# Reshaping a nanobody paratope against a TNT domain

The target is a TNT domain-containing protein from the bacterium Segniliparus, and the sequence shown may be only one domain of it. TNT domains take their name from the tuberculosis necrotizing toxin, an enzyme that breaks down NAD+. The binder is a nanobody of 120 residues, changed by a few swaps at a time. Nothing here was measured at the bench: structures and binding effects alike are computational predictions.

Target sequence: MTEPVAQLNSIPAGEEFDHFGPETGRWLYPKGVSFASRSLPPESLVEPYQTYTATGEPFLPGWGLEESRAVPWFGQPGGGVQYLIVAPPGELPCVESLVLMGVLEPGSWK

Starting nanobody: QVQLQESGGGLVQPGGSLRLSCAASGLTSSKYRWSWYRQAPGKERELVATTDNTVDSTQYADSVKGRFTISRDNAKNTVSLQMNSLKPEDTAVYYCNLGTWEDGDRGQYWGQGTQVTVSS

Folding the sequences together gives this model.
Amino acid sequence: MTEPVAQLNSIPAGEEFDHFGPETGRWLYPKGVSFASRSLPPESLVEPYQTYTATGEPFLPGWGLEESRAVPWFGQPGGGVQYLIVAPPGELPCVESLVLMGVLEPGSWK
Amino acid sequence: QVQLQESGGGLVQPGGSLRLSCAASGLTSSKYRWSWYRQAPGKERELVATTDNTVDSTQYADSVKGRFTISRDNAKNTVSLQMNSLKPEDTAVYYCNLGTWEDGDRGQYWGQGTQVTVSS
């Protein structure tokens, strides 16, 4: 079986990500990838936007990020790198979980 | 849970044709997008064709335009890839991918892959 392009089980400290939408969402993007490369619906631009910084803490067992490239959708060309949050059965694979776990911290709050 | 079942791969001579199919079970989203990817030995996985039910767009990799046709049957929750005029460089494992969108959440599902071999 072939996995997505890559699956990350740890993130180097200082790596930055962003996310459009509520913290219950399951997707992260490298900070600064163009909106068009994400293949999100245009209404995502008016959703809450937040940045996150990796702390360097390893994921708990069974947690991680699966790397892939966005395909064209919603009139957008795609092609940008994206990360799906993965978790063991019964867990909530969302941004909030990674923050509570200490893997990510919110902000570019100086 | 959405599950994908692929079929239709095989061995074919150059100039021949194959039709790949992929069926989804458990699909409940009203917005979705089908894709076919392929990965040849020693190469990165590449998008071959995609089609969706939101903006009804269909797109192909330049290398397959005019030879491959993606189609979907919404009643059966299936997607197909008709591959004509096959060339040795089309040899790869072909993967079905389903993207879903519901209430601000994107789902993504992969099939296990089916081998296509084009040899003289």

Residues are numbered sequentially along each chain, not by an antibody numbering scheme.

## The site and the starting interface

The modelled site on the target is built mostly from loops. One stretch, V71, P72, W73, F74 and G75, is largely hydrophobic, with two large aromatic rings; L40 and P41 add to that surface. Another region is more mixed: P22, T24, G25 and R26 lead into the strand residue W27, with the acidic E47 also at the site. The target's first residues, M1 to E3, lie at the edge.

In the starting model, binder residue W101 in CDR3 packs against the target's L40, P41, W73 and F74. R33 in CDR1 lies against V71 and W73, while CDR2 contributes D52 on W73, T54 and V55 on F74, and Q59 on P72. In CDR3, D105 forms a salt bridge with the target's R26, and R106 reaches W27 and the backbone of R38 and S39. Framework residues R45 and Y95 touch T2, and L47 touches V71.

## T54V

The first mutant replaces the CDR2 threonine at position 54 with valine. It scores about the same as the starting nanobody, which remains the best design so far. T54 hydrogen-bonds to the target's W73 and packs on F74; V54 keeps only the F74 contact. Valine is close to threonine in size but nonpolar, so a good match to F74 may offset the lost hydrogen bond.

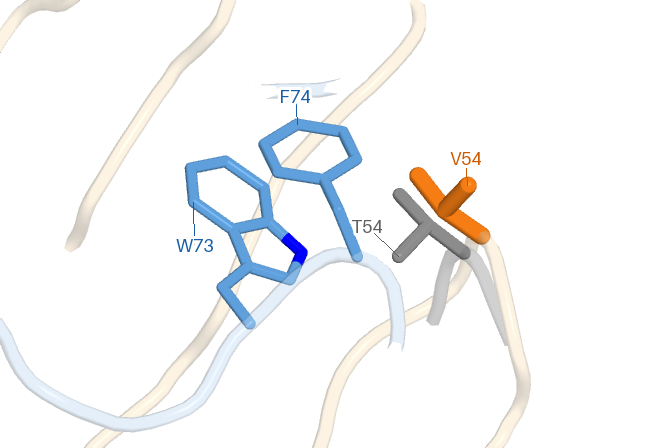
T54V in close-up, with the old side chain in gray, the new one in orange, and target residues W73 and F74 in blue. Dashes in these pictures mark polar contacts in a single prediction; only those that persist from model to model count as bonds in the text.

## W34M, G104Y, R106M

This mutant combines a CDR1 swap, W34M, with two in CDR3, G104Y and R106M. It is superior by the score and becomes the best design so far. Position 34 has no steady target contact before or after. G104 had none either, but Y104 packs on the target's P22 and E47 and hydrogen-bonds to E47. At 106, the arginine side chain's hydrogen bonds to the backbone of R38 and S39 disappear, while the methionine packs on W27 and W73 and its backbone hydrogen-bonds to R26 and W27. Binder residue T50 also gains packing on V71 and P72, and V55 loses F74. A nonpolar methionine plausibly suits two tryptophans better than a charged arginine, but the three swaps came together and cannot be credited separately.

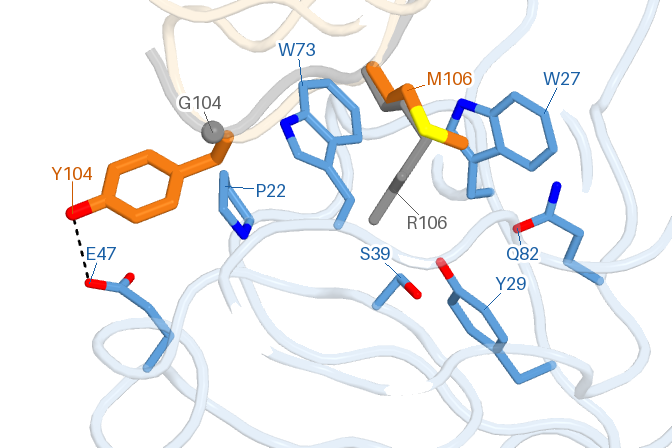
G104Y and R106M in close-up, with target residues P22, W27, Y29, S39, E47, W73 and Q82.

## R33W

Here the CDR1 arginine that packs on the target's V71 and W73 becomes tryptophan. The modelled interaction gets far weaker, and the best design so far stays in place. The prediction no longer settles on a placement for the nanobody, so there are no new contacts to interpret. Tryptophan might seem a natural partner for a hydrophobic patch, but it gives up arginine's positive charge, which may matter beside the electron-rich ring of W73.

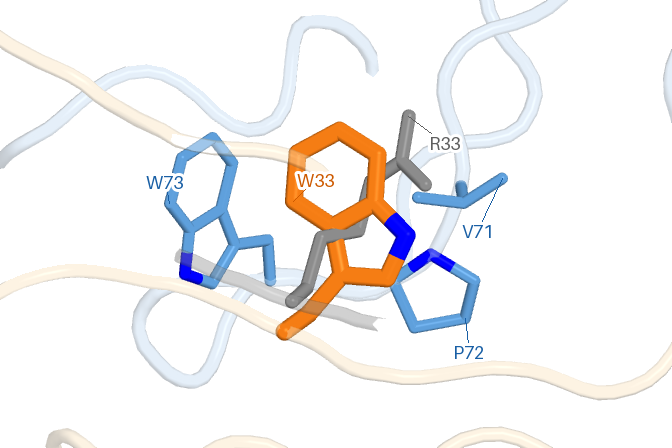
R33W in close-up, with target residues V71, P72 and W73.

## S35G

Position 35, also in CDR1, sits at the margin of the interface, where its serine only grazes the target's V71. Trimming it to glycine is predicted to be very harmful, and the swap is not kept. G35 makes no steady contact, and the damage extends to its neighbors: L47 loses V71, and T50 loses both V71 and P72. Glycine has no side chain and makes a backbone more flexible, so the serine may help hold this part of the binder in shape.

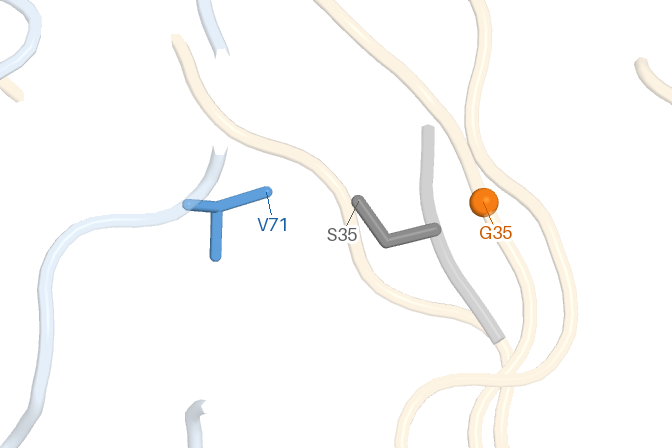
S35G in close-up, with target residue V71.

## G99L

This mutant puts leucine in place of a CDR3 glycine that lies close to the target's W73. It is a poorer predicted binder, and the best design so far is unchanged. Locally the swap looks attractive: L99 packs on W73, and R33 gains a hydrogen bond to the backbone of P72. Yet L47 loses V71, and T50 loses V71 and P72. One reading is that leucine's bulk pushes the neighboring surfaces apart, costing more than its own contact returns.

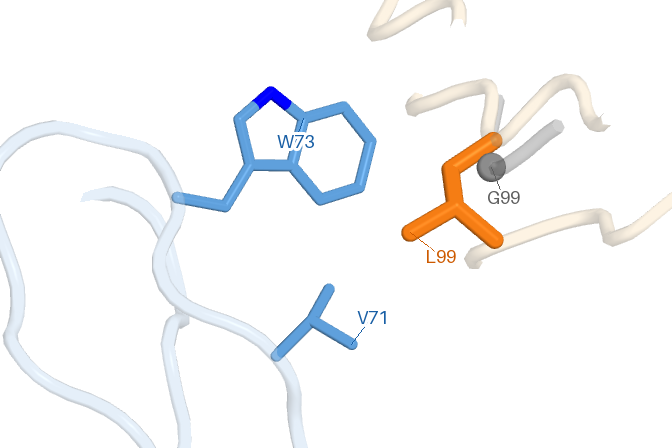
G99L in close-up, with target residues V71 and W73.

## G99S, M106L, Q108L

Three CDR3 positions change together: G99 beside W73, M106 against W27 and W73, and Q108 at the edge of W27. The result is far inferior by the score, so none of the swaps is carried forward. No dependable placement emerges, and the contacts therefore cannot say which change did the harm. Leucine is nonpolar like methionine but branched and differently shaped, which may fit less well between the tryptophans.

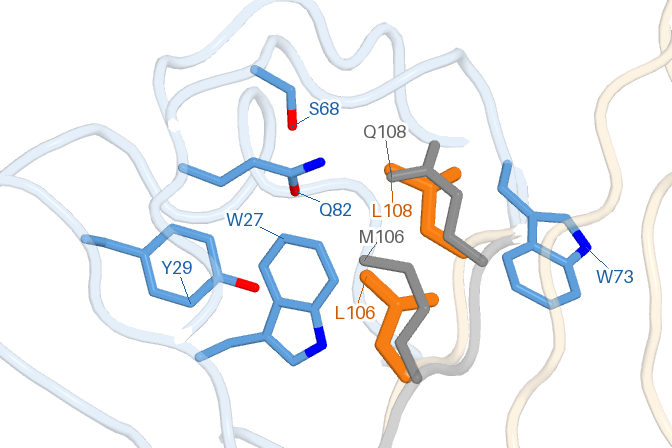
M106L and Q108L in close-up, with target residues W27, Y29, S68, W73 and Q82.

## R33I, S35L, W101N

This mutant alters two CDR1 positions, R33 and S35, and the CDR3 tryptophan W101. It is predicted to be severely harmful, and the best design so far stands. Again the model finds no reliable pose. W101 had covered the target's L40, P41, W73 and F74; asparagine is smaller, polar and not aromatic, so it is a poor substitute on such a surface. With R33 and S35 also altered, however, the loss cannot be pinned on W101N.

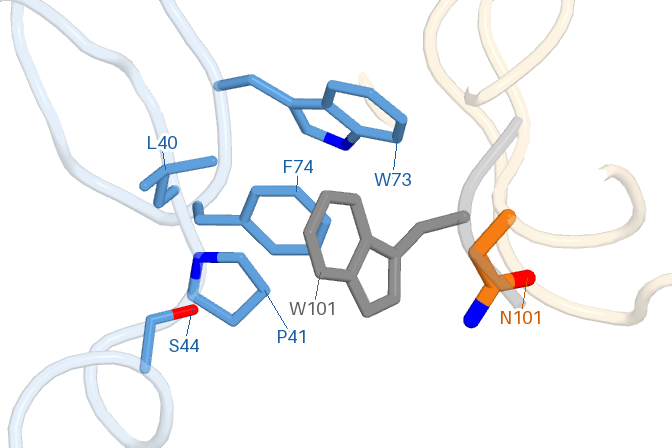
W101N in close-up, laid onto the earlier design's pose, with target residues L40, P41, S44, W73 and F74.

## R33I

Now the isoleucine swap at position 33 is made alone. It too yields a far poorer predicted binder, and R33 is retained. The contacts with V71 and W73 cannot be followed, because the model offers no trustworthy placement. Isoleucine is hydrophobic, as V71 is, but it lacks arginine's charge and reach. This swap would be enough to account for the failure of the previous triple mutant, leaving the separate effects of S35L and W101N unknown.

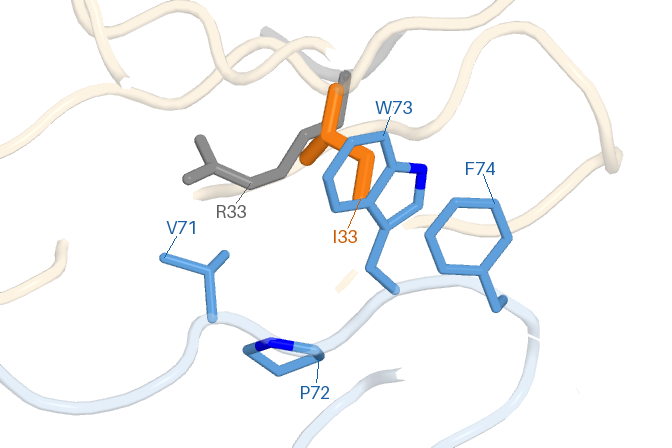
R33I in close-up, laid onto the earlier design's pose, with target residues V71, P72, W73 and F74.

## G99F, T100N, Y104L

Three CDR3 swaps come together: G99F and T100N, both near the target's W73, and Y104L, facing P22 and E47. The modelled interaction is much weaker, and the best design so far is kept. With no confident arrangement to examine, the individual effects stay hidden. Leucine cannot form the hydrogen bond that Y104 makes to E47, and phenylalanine puts a large ring where glycine had none; either could contribute.

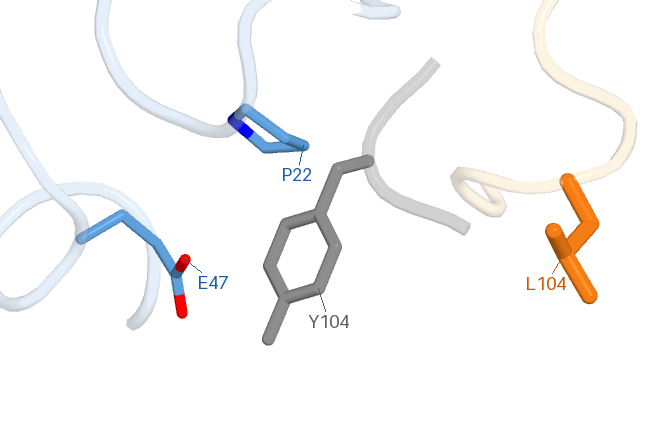
Y104L in close-up, laid onto the earlier design's pose, with target residues P22 and E47.

## D52F

In CDR2, the aspartate that packs on the target's W73 becomes phenylalanine. This is predicted to be very harmful, and D52 stays. An added aromatic ring might be expected to suit W73, but the predicted complex loses its definition altogether. Phenylalanine is larger than aspartate and uncharged, so crowding or the lost charge could be responsible; the contacts do not show which.

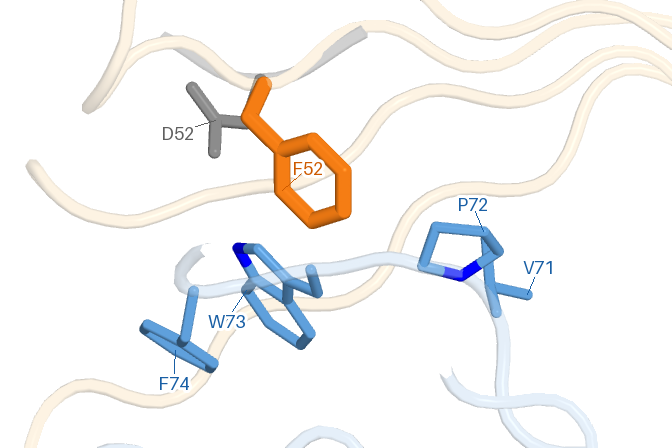
D52F in close-up, laid onto the earlier design's pose, with target residues V71, P72, W73 and F74.

## Y32L

Y32, in CDR1, makes only marginal contact with the target's W73. Replacing it with leucine gives a mutant that is far inferior by the score, and the best design so far remains as it was. So light a contact does not explain so large an effect, and the model provides no settled pose for L32. The loss of an aromatic ring and its hydroxyl may matter more within the nanobody than at the target.

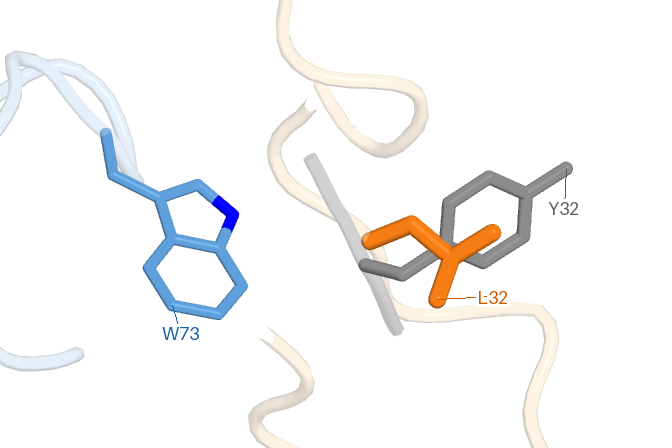
Y32L in close-up, laid onto the earlier design's pose, with target residue W73.

## G107Y

Late in CDR3, G107 sits near the target's R26 without engaging it firmly; here it becomes tyrosine. The mutant is a better predicted binder and becomes the best design so far. Y107 packs on R26, where an aromatic ring can sit favorably against a positive charge. The gain comes despite a cost: Y104 loses its hydrogen bond to E47, though it still packs on P22 and E47.

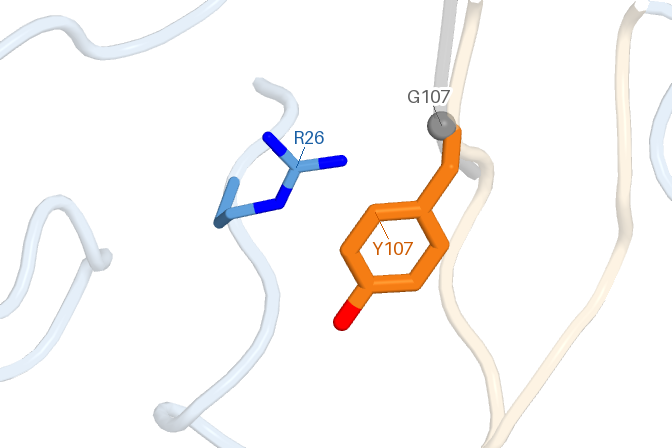
G107Y in close-up, with target residue R26.

## R33M, Y104T, M106L

This mutant changes R33 in CDR1 together with Y104 and M106 in CDR3. Its modelled interaction is far weaker, and the design carrying Y107 is retained. All three original residues pack on the target, R33 on V71 and W73, Y104 on P22 and E47, and M106 on W27 and W73, but no firm pose shows what replaces those contacts. Threonine is much smaller than tyrosine and methionine lacks arginine's charge, so several losses may combine.

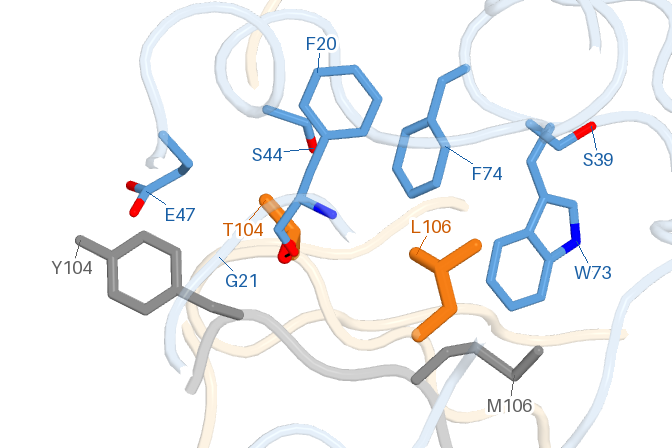
Y104T and M106L in close-up, with target residues F20, G21, S39, S44, E47, W73 and F74.

## G99D

Position 99 now receives an aspartate, again in place of glycine beside the target's W73. The mutant is inferior by the score, and the best design so far holds. D99 does pack on W73, and Q108 gains packing on W27, but T50 loses P72. As an inference, a charged side chain is a poor fit in this tight, largely hydrophobic setting, and the extra contacts do not make up for it.

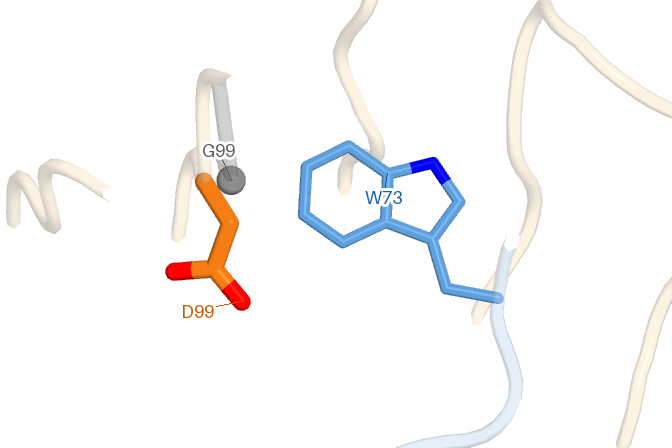
G99D in close-up, with target residue W73.

## R33M, V55I, Q108Y

One swap falls in each CDR: R33M in CDR1, V55I in CDR2 and Q108Y in CDR3. The outcome is a far poorer predicted binder, and nothing is carried forward. The contacts alone would suggest otherwise. M33 still packs on V71 and W73, I55 now packs on G75, and Y108 on W27. They do not explain the drop, although the lost positive charge at 33 is one plausible contributor.

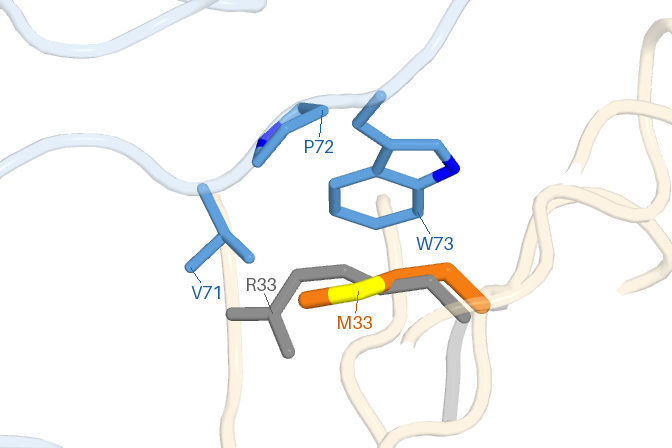
R33M in close-up, with target residues V71, P72 and W73.

## Y32A, Y104S, D105Y

This mutant shortens two tyrosines, Y32 in CDR1 and Y104 in CDR3, and replaces the acidic D105 with tyrosine. It is predicted to be very harmful, and the best design so far is unchanged. A32 still grazes W73, while S104 keeps P22 but loses E47. D105 had a salt bridge with R26, a hydrogen bond to that residue's backbone, and packing on G25 and R26; Y105 instead packs on T24 and R26 and hydrogen-bonds to T24. M106 and Y107 each lose a contact with R26 as well. Removing the negative charge that faces R26 is a likely part of the cost, though the swaps are not separated.

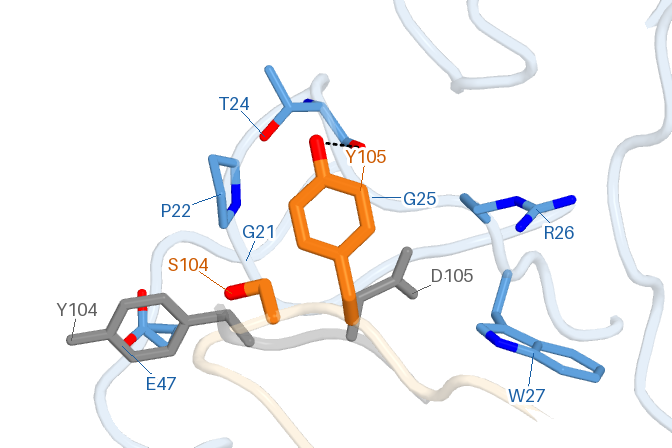
Y104S and D105Y in close-up, with target residues G21, P22, T24, G25, R26, W27 and E47.

## Y32L, S35T, T54V

Y32L and S35T in CDR1 join T54V in CDR2. Together they are predicted to be harmless: the score barely moves, and the best design so far is kept. L32 and T35 still only brush W73 and V71, and V54 packs on F74 just as T54 did. Q108 gains W27 while K31 loses F74. These are mild changes of size and polarity at places with light contact. Y32L was very harmful alone in the earlier design, so its effect may depend on the surrounding sequence.

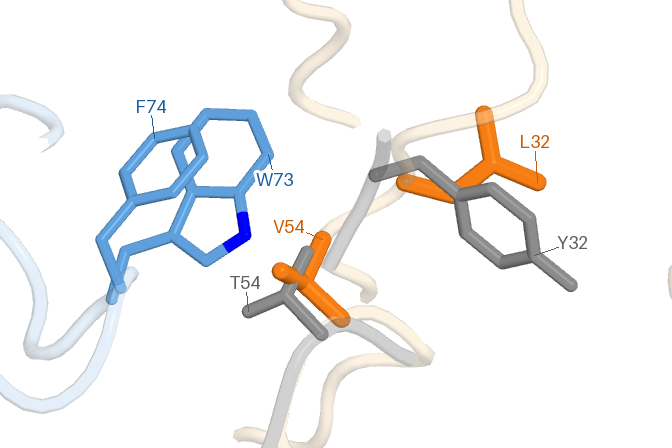
Y32L and T54V in close-up, with target residues W73 and F74.

## K31F, Y104N, M106F

Here K31 in CDR1 becomes phenylalanine, and in CDR3 Y104 becomes asparagine and M106 phenylalanine. The mutant is far inferior by the score and is set aside. F31 gives up packing on F74 for a light touch on W73, and T54 loses F74 too. N104 keeps P22 but not E47. F106 still packs on W27 and W73, but its backbone hydrogen bond to R26 is gone. The smaller asparagine and the stiffer phenylalanine may both fit poorly, but their shares cannot be told apart.

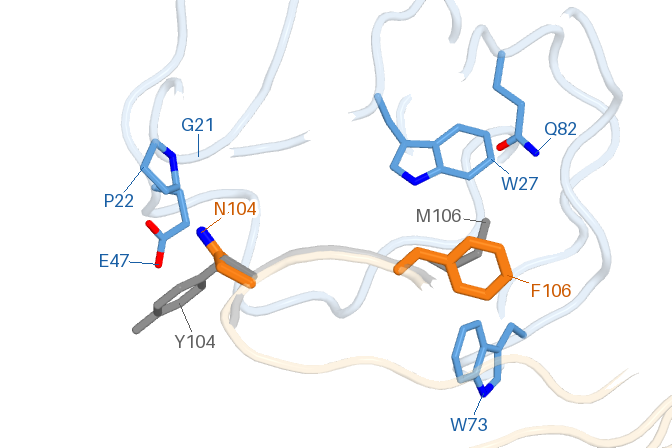
Y104N and M106F in close-up, with target residues G21, P22, W27, E47, W73 and Q82.

## R33Y, M34W, Y107E

The swaps are R33Y and M34W in CDR1, the second restoring the starting residue, and Y107E in CDR3. The modelled interaction gets weaker, and the best design so far stays. Y33 still packs on V71 and W73, and W34 has no steady target contact. E107 trades packing on R26 for a salt bridge with it, and Q108 gains W27, while T50 loses V71. A new salt bridge evidently does not rescue the combination; the missing charge at 33 may again weigh against it.

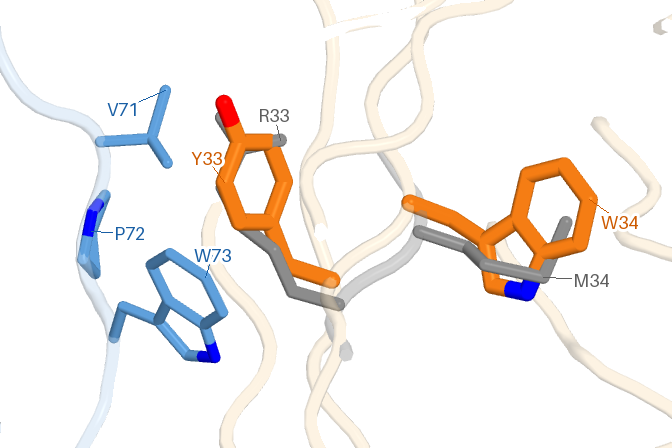
R33Y and M34W in close-up, with target residues V71, P72 and W73.

## The best design overall

The best design overall is the one that arose at G107Y. It differs from the starting nanobody by W34M, G104Y, R106M and G107Y, and is far superior to it by the score. Its predicted interface is held with moderate confidence, and whether it binds in reality is unknown.

Final nanobody: QVQLQESGGGLVQPGGSLRLSCAASGLTSSKYRMSWYRQAPGKERELVATTDNTVDSTQYADSVKGRFTISRDNAKNTVSLQMNSLKPEDTAVYYCNLGTWEDYDMYQYWGQGTQVTVSS

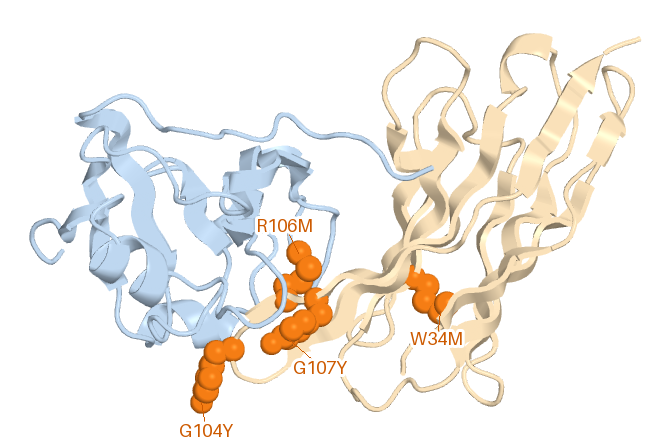
The whole final complex, with the target in pale blue, the binder in pale orange, and the side chains that differ from the start as orange spheres.

## What this target wants from a binder

For the hydrophobic stretch from V71 to F74, the predictions favor a mixed surface rather than simply more grease. W101 supplies broad aromatic cover, reaching L40 and P41 too, although its one replacement was tested only in company. Position 33 calls for arginine: tryptophan and isoleucine each failed badly alone, and mutants with methionine or tyrosine there also lost ground. D52 is best left alone, at least against phenylalanine. Position 54 accepts threonine or valine, both of which pack on F74.

Position 99 should stay glycine. Leucine and aspartate were each worse alone despite packing on W73, and the mutants carrying serine or phenylalanine fared worse still. Position 35 favors a small side chain but not its absence: glycine was very harmful, while threonine was tolerated alongside other swaps. Y32 is the safer choice at 32, since the verdict on leucine changed with its context.

Around R26, W27 and E47, the predictions favor a tyrosine at 104, an acidic residue at 105, a flexible nonpolar methionine at 106 and a tyrosine at 107. Only the tyrosine at 107 was shown to help by itself; support for the other three comes from combined swaps.

The broadest caution is that an added contact is not an added benefit. Several mutants gained packing on W73 or W27 and still scored worse. Against this target, the predictions favor keeping the charge at 33, the space at 99 and the support around V71 over filling every gap with a larger side chain.